Nanobody mutations against a Lactobacillus rhodanese domain

The target is a rhodanese domain-containing protein from Lactobacillus, and the sequence used here may be just one domain of it. The binder is a nanobody (VHH).

Target sequence: MHKISTKTLKKILLDNPNIHLIDVRTPIEFAFGHVPESINFPVEEINQFNFPKDDKYYFICHAGSRAKHACNQLQKRGYTNITHVTDGFSSWNGEVESGF

Starting nanobody: EVQLVESGGGLVQPGGSLRLSCAASGFTDDDYIDSWVRQAPGKGLEWVSYISQDSGTTNYADSVKGRFTISRDNSKNTLYLQMNSLRAEDTASYYCARLIDGKTPSVVWGQGTLVTVSS

This is the structural model for those sequences.
Amino acid sequence: MHKISTKTLKKILLDNPNIHLIDVRTPIEFAFGHVPESINFPVEEINQFNFPKDDKYYFICHAGSRAKHACNQLQKRGYTNITHVTDGFSSWNGEVESGF
Amino acid sequence: EVQLVESGGGLVQPGGSLRLSCAASGFTDDDYIDSWVRQAPGKGLEWVSYISQDSGTTNYADSVKGRFTISRDNSKNTLYLQMNSLRAEDTASYYCARLIDGKTPSVVWGQGTLVTVSS
């Protein structure tokens, strides 16, 4: 799996806002603020993740540990184009959407 | 046991300043983000700002960038929101919240403090 920082993620989003960014935090954490256009898919539900295996996915959580777990689980299921955002939303200083 | 208590709200004229405080007690967790959220009369909640635990990362809603500053004093276990150049649309109840990684409950709310910006 690939690894990037939130600083690098910010640059990637400026060039391509349509990436598949998966936020594996809880719904309430997501509602308090998330990276724009990210999709909330809590880590506890990751076994239900069935998006196409050919696509590229980025995974973010609070500080990296939940996203690492999600990435490991999906690698075992044959997802090979997975990027772990290692420092998480706690280090994010880009644009924020809320879902209240 | 855990508690967040806001203070510092009040009536202020447009262009004025206020500093809100949020005193935290009873917390033992190491991984969290602190946030300010507001609710204008008759409106939904609007996220305002957050600060990381080590104060190394801050972020702001576009509506408050350049006017509001979030900070924290760890010696006093207190979160602050410095609000400058206040406008009528900043009128709201302001809440602090602590988002705690890996715990239940994952969010602890304060009770809120009212800010009124009016001539």
């Amino acid at each position: 799996m690939h690894k990037i920082s939130t600083k690098t993620l910010k640059k990637i989003l400026l060039d391509n806002p349509n990436i598949h960014l998966i936020d594996v935090r809880t719904p309430i954490e997501f509602a308090f603020g998330h990276v724009p256009e990210s999709i909330n898919f809590p880590v506890e539900e990751i076994n239900q993740f069935n998006f196409p295996k050919d696509d590229k996915y980025y995974f973010i959580c609070h500080a990296g540990s939940r996203a690492k777990h999600a990435c490991n689980q999906l690698q075992k299921r044959g997802y090979t184009n997975i990027t772990h955002v290692t420092d998480g939303f706690s280090s994010w200083n880009g644009e924020v959407e809320s879902g209240f | 046991e855990v508690q967040l208590v806001e203070s510092g709200g009040g009536l202020v004229q447009p262009g004025g300043s206020l500093r809100l405080s949020c005193a935290a007690s009873g917390f033992t967790d190491d991984d969290y983000i602190d946030s300010w959220v507001r609710q204008a009369p008759g409106k939904g909640l609007e996220w305002v700002s957050y600060i990381s635990q080590d104060s190394g990362t801050t972020n702001y809603a576009d509506s408050v960038k350049g006017r509001f500053t979030i900070s924290r004093d760890n010696s006093k276990n207190t979160l602050y929101l410095q609000m400058n150049s206040l406008r009528a649309e900043d009128t709201a109840s302001y809440y602090c919240a602590r988002l705690i990684d890996g715990k239940t409950p994952s969010v602890v709310w304060g009770q809120g403090t009212l800010v009124t910006v009016s001539s």

The target site includes the helix residues I28, E29, F32, R66 and F89 to S91, together with the loop residues H62, W92 to G94, V96, S98 and F100. Numbering runs sequentially along each chain and follows no antibody scheme. Every structure and every effect on binding described here comes from computation, and none has been measured.

Each candidate is made from the running best, initially the starting nanobody, and compared with it. Mutations are always in the binder.

1. What does N59I+A97I+D101L do to the starting design? In CDR2, N59 hydrogen bonds to the backbone of target W92 and G94 and touches N93. In CDR3, A97 rests against target F32, while D101 touches H62, forms a salt bridge with R66 and lies near the like-charged E29. Predicted affinity is much lower, and the candidate cannot be placed reliably on the target. Isoleucine lacks the hydrogen-bonding side chain of N59, which may matter, but the three mutations cannot be judged separately.

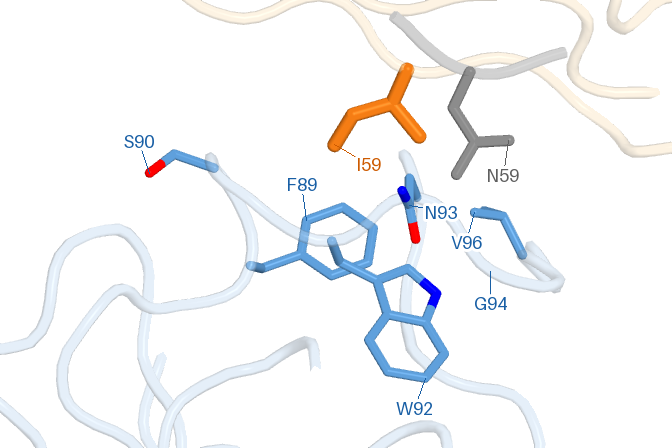
N59I beside target F89, S90, W92, N93, G94 and V96, with the old side chain gray, the new one orange and target residues blue. The close-ups each come from a single predicted structure, whose polar contacts are dashed; the text counts only contacts that most of the models share.

2. How does S106L fare, at a CDR3 serine with no steady target contact? It is predicted to be very harmful, leaving the binding mode uncertain. No lost contact explains this, though leucine might disturb the shape of the loop.

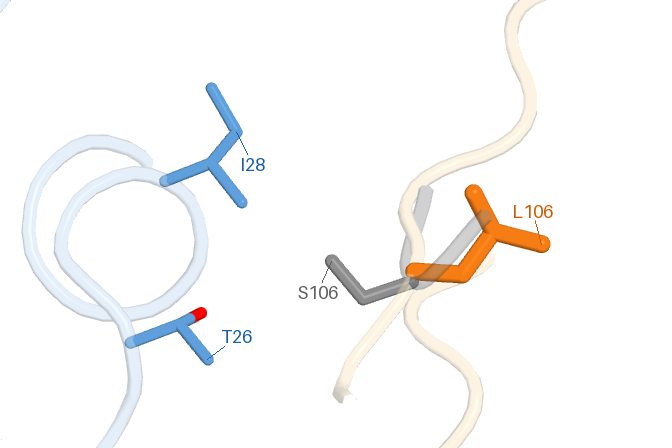
S106L with target T26 and I28.

3. What follows from S35I, where the CDR1 serine only grazes target F32? The candidate underperforms badly in silico and yields no dependable complex. A branched side chain may need more room than there is beside F32.

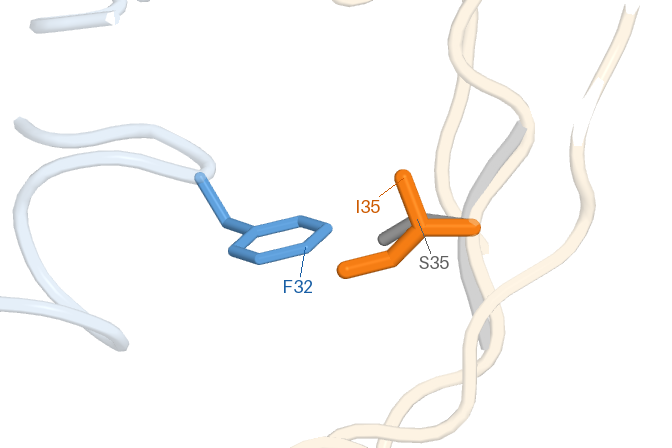
S35I next to target F32.

4. What is the effect of Y50R in CDR2, where tyrosine lies against target F89 and hydrogen bonds to the W92 backbone? Predicted affinity is higher, and this candidate becomes the running best. R50 still touches F89 and hydrogen bonds to the backbone of both F89 and W92. Binder W47 gains contact with target S98 and F100, while binder N59 loses its contact with N93. Arginine plausibly suits this spot because its long chain can lie along a ring while its tip donates hydrogen bonds to backbone carbonyls.

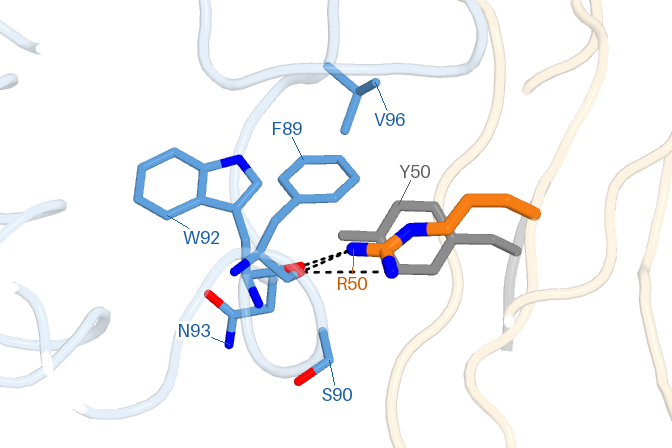
Y50R among target F89, S90, W92, N93 and V96.

5. With R50 in place, what comes of T57D, at a CDR2 threonine that touches target N93? The mutation is predicted to be strongly harmful, and no clear binding position emerges. Aspartate removes a methyl group and may bring negative charge too close to the target's backbone carbonyls.

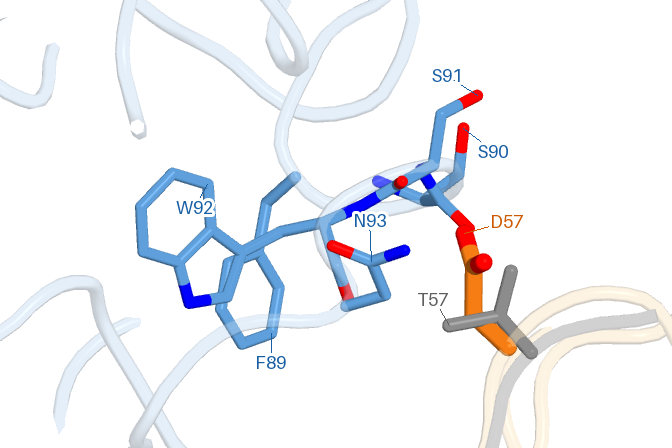
T57D with the target stretch from F89 to N93.

6. How does S52N+L99I+V107L compare? S52 in CDR2 brushes target S90, while in CDR3 L99 contacts target F32 and V107 contacts both I28 and F32. Predicted affinity is far lower, with no trustworthy model of the complex. Reshaping two neighbors of F32 at once could spoil the fit, but no single mutation can be blamed.

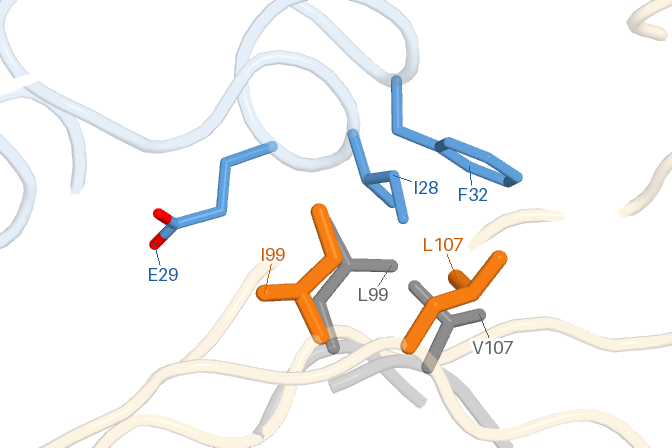
V107L and L99I near target I28, E29 and F32.

7. What happens with I33D, which replaces a CDR1 isoleucine lying against target H62 and S90? This candidate outperforms the running best by a wide margin in silico and takes its place. D33 hydrogen bonds to H62, and a small polar side chain may suit these polar neighbors better than a hydrocarbon does. The interface also adjusts: binder R50 gives up its bonds to the F89 and W92 backbone, and binder P105 loses contact with target E29. The new hydrogen bond may therefore be only part of the explanation.

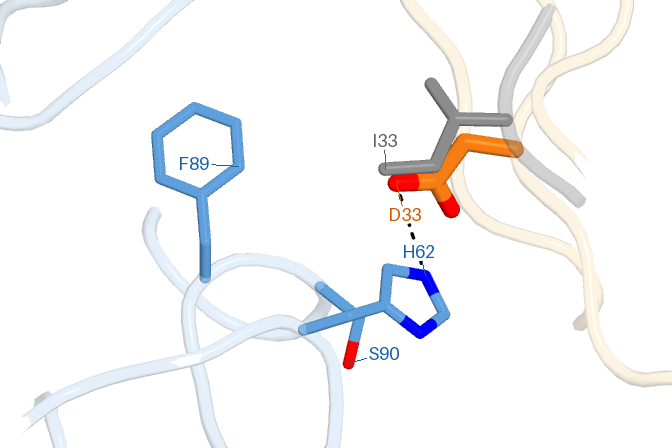
I33D beside target H62, F89 and S90.

8. What does the reversion R50Y do alongside D33? In the running best, R50 touches target F89 and S90 and hydrogen bonds to the S90 backbone. Predicted affinity is much lower, and the nanobody shifts on the target. Y50 now meets target F32 and V96, and binder W47, T57 and N59 find new contacts. The bond from D33 to H62 disappears, as do the contacts of binder V37 with F32 and binder L45 with F100. Arginine appears to help hold this arrangement, and it is preferred to tyrosine with either residue tried alongside it at position 33.

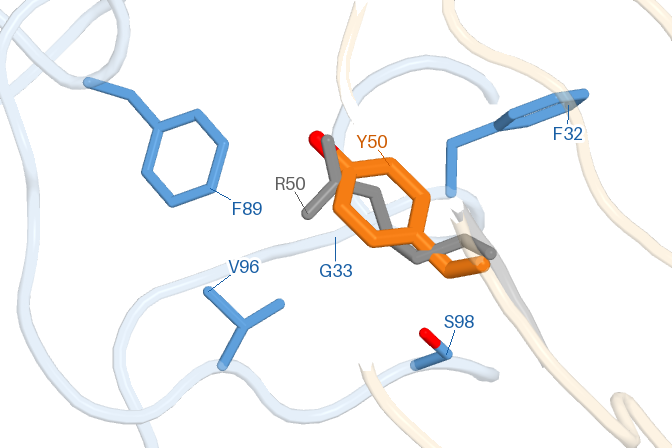
R50Y with target F32, G33, F89, V96 and S98.

9. How does Y32T turn out, at a CDR1 tyrosine that makes only glancing contact with target H62? It is predicted to be very harmful. T32 makes fuller contact with H62, but a salt bridge between binder K65 and target E95 is lost elsewhere. The local contacts do not explain the drop, so the tyrosine may have a role in supporting the binder's own loops.

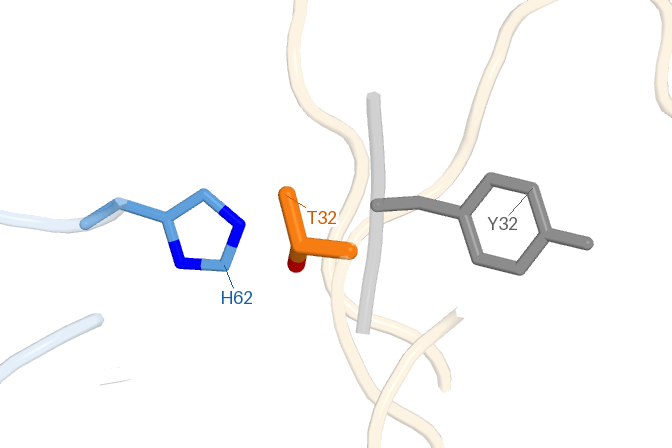
Y32T next to target H62.

10. What results from L99K, where the CDR3 leucine lies against target E29 and F32? The candidate underperforms heavily in silico, and its placement is unresolved. Lysine could in principle pair with E29, but a charged tip is probably a poor exchange for hydrophobic cover over F32.

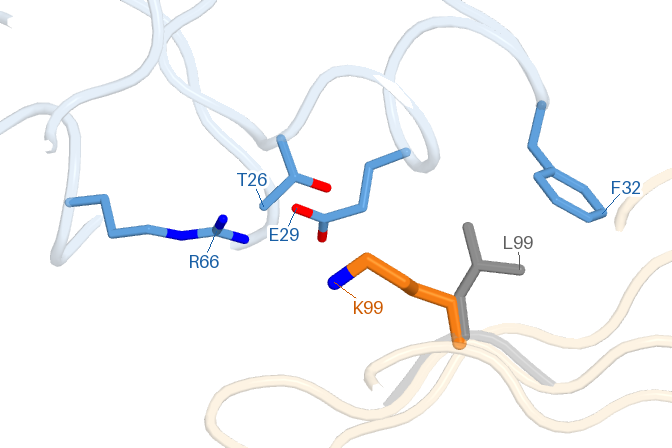
L99K among target T26, E29, F32 and R66.

11. What about P105R, at a CDR3 proline with no lasting hold on the target? Predicted affinity is far lower, and the complex cannot be modelled with confidence. The contacts offer no explanation. Proline may help set the loop's shape, or arginine may sit poorly near target R25 and R66.

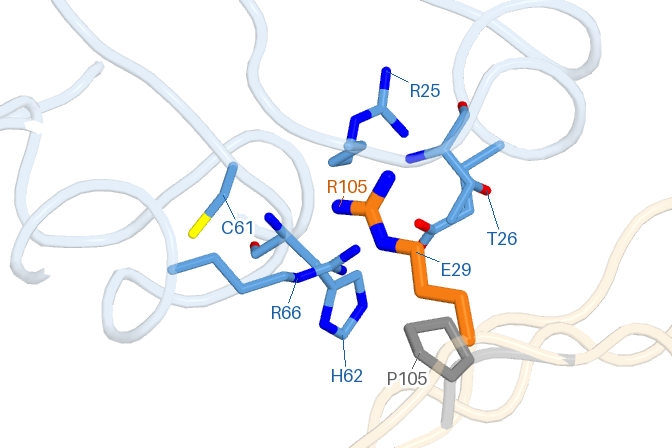
P105R with target R25, T26, E29, C61, H62 and R66.

12. What does L99R do to the leucine that contacts target E29 and F32? It is predicted to be strongly harmful, again without a reliable binding mode. Taken with L99K, this suggests that position 99 resists long, positively charged side chains despite the acid nearby.

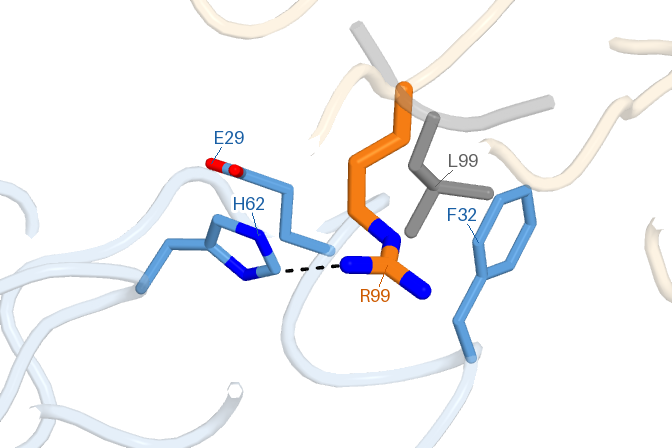
L99R near target E29, F32 and H62.

13. How does T57S fare, where the CDR2 threonine now touches target S91 and N93? The candidate underperforms by a large margin in silico. S57 hydrogen bonds to the W92 backbone, and binder P105 regains contact with E29. However, binder D33 and R50 lose their bonds to H62 and S90, and binder V37 leaves F32. Both serine and aspartate lack threonine's methyl group, which may help seat CDR2.

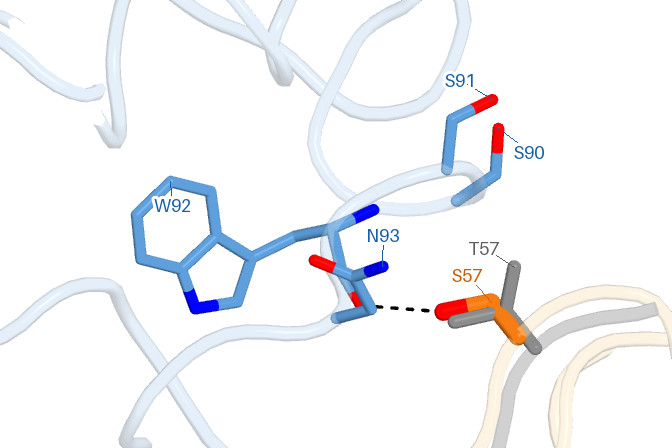
T57S beside target S90, S91, W92 and N93.

14. What is the effect of N59G, given that this CDR2 asparagine hydrogen bonds to the backbone of target W92 and G94 and touches V96? Predicted affinity is much lower, and no convincing complex forms in the model. Glycine has no side chain to make those bonds, and it may also loosen the binder's backbone.

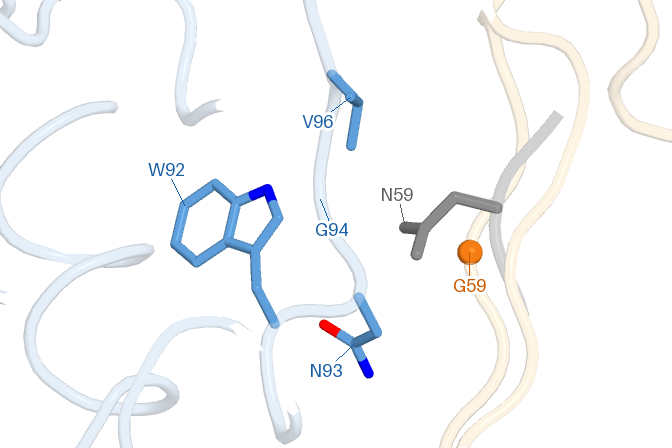
N59G with target W92, N93, G94 and V96.

15. And how does N59Y compare, replacing the same partner of target W92, G94 and V96? It is predicted to be very harmful, and the binding position is again uncertain. Tyrosine can hydrogen bond, but its hydroxyl sits much farther out than the amide of asparagine. The results at this position suggest that the target loop calls for a short polar group.

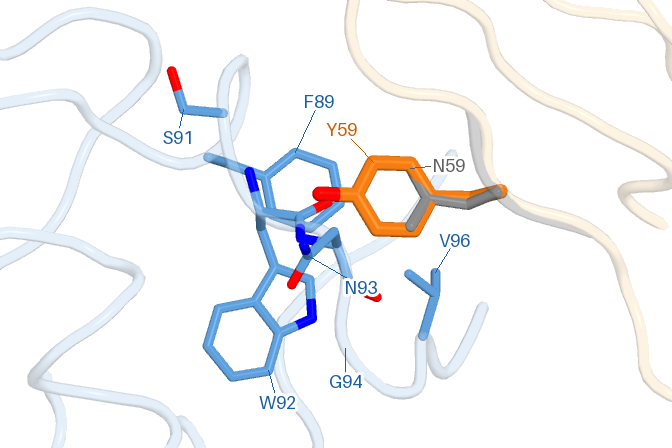
N59Y with target F89, S91, W92, N93, G94 and V96.

16. What comes of L99I+D101I+T104E, all in CDR3? L99 contacts target E29 and F32, and T104 has no steady partner. D101 touches and hydrogen bonds to H62 and forms a salt bridge with R66, but lies close to the negative E29. The combination outperforms the running best in silico and is carried forward. I99 keeps the F32 contact, I101 rests against E29 and H62, and E104 makes no steady contact. Binder T57 gains a bond to the S90 backbone, while D33 loses its bond to H62. Relief of repulsion with E29 may outweigh the lost salt bridge, though the gain belongs to the set. L99I also appears in candidate 6, so its value alone remains unknown.

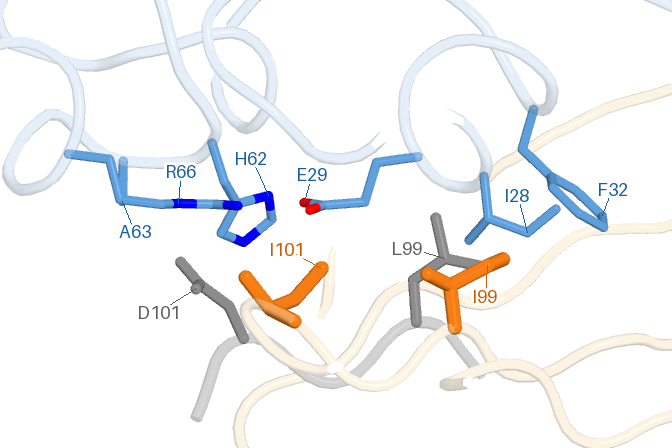
D101I and L99I among target I28, E29, F32, H62, A63 and R66.

17. What does I101Q do, where the CDR3 isoleucine lies against target E29 and H62? Predicted affinity is lower. Q101 hydrogen bonds to E29 and still touches H62. Binder D31 gains a bond to H62 and binder P105 meets T26 and E29, while binder T57 loses contact with S91. The added contacts do not translate into a gain, perhaps because a flexible amide costs more to hold in place and strip of water than isoleucine does.

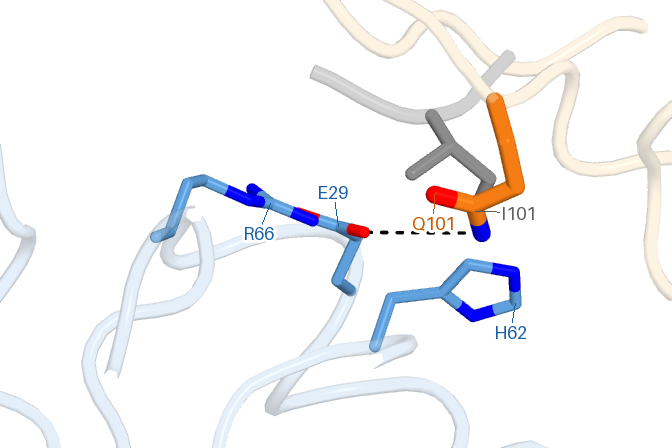
I101Q beside target E29, H62 and R66.

18. How does D33Y turn out, now that this CDR1 aspartate only skims target H62? The mutation is predicted to be strongly harmful. Y33 reaches target F32 and hydrogen bonds to the E29 backbone, and binder R50 regains a bond to the W92 backbone. These contacts do not account for the loss. Since aspartate is also preferred to isoleucine here, small size or negative charge may matter more than any one bond.

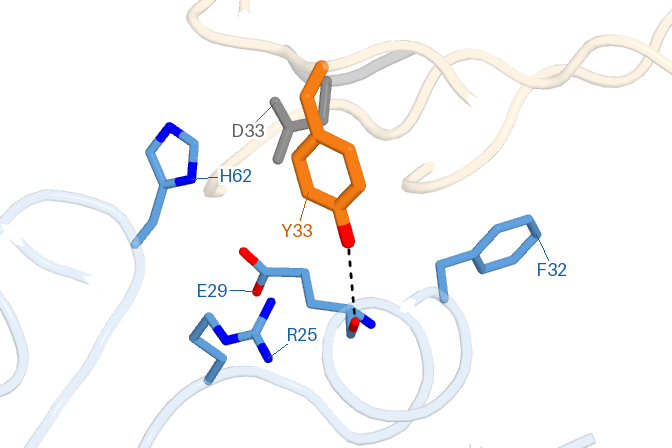
D33Y with target R25, E29, F32 and H62.

19. What follows from S52W, at the CDR2 serine that lightly touches target S90? The candidate underperforms severely in silico. W52 lies against target H62 and S90, but binder R50 loses its bond to the S90 backbone and binder T57 loses contact with N93. The large ring probably crowds its CDR2 neighbors out of position.

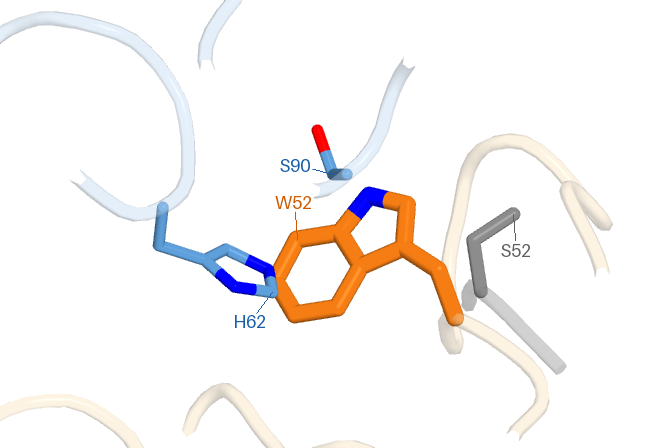
S52W beside target H62 and S90.

The best design overall is candidate 16, which carries I33D+Y50R+L99I+D101I+T104E. Its predicted affinity is much higher than that of the starting nanobody, and its interface is modelled with confidence.

Final nanobody: EVQLVESGGGLVQPGGSLRLSCAASGFTDDDYDDSWVRQAPGKGLEWVSRISQDSGTTNYADSVKGRFTISRDNSKNTLYLQMNSLRAEDTASYYCARIIIGKEPSVVWGQGTLVTVSS

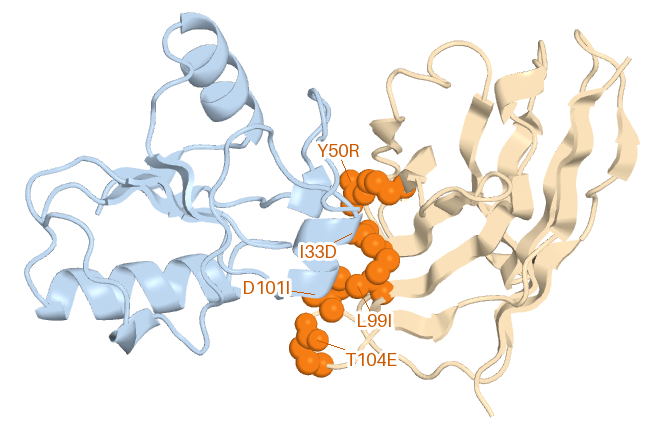
The whole final complex, with the target pale blue, the binder pale orange and the side chains that differ from the start as orange spheres.

The predictions favor a binder that gives target F32 and its neighbors a largely hydrophobic surface. Binder S35, V37, A97, I99, V107 and W109 surround F32, with V107 also reaching I28. Framework residues V37, L45 and W47 meet target F100, and W47 also touches V96 and S98 and hydrogen bonds to the F32 backbone. These framework residues are never varied, so their role is inferred from contacts alone.

Along target F89 to G94, the predictions favor side chains that hydrogen bond to backbone: arginine at binder position 50, threonine at 57 and asparagine at 59. Near target H62, they favor aspartate at binder position 33 over isoleucine or tyrosine, and isoleucine at 101 over glutamine.

They argue against positive charge at binder position 99, bulk at 35 or 52, and the tested replacements of Y32, P105 and S106, even though those three make little contact. An added contact is not in itself a predicted gain on this target, especially when it unsettles the CDR2 hydrogen bonds or the cover over F32.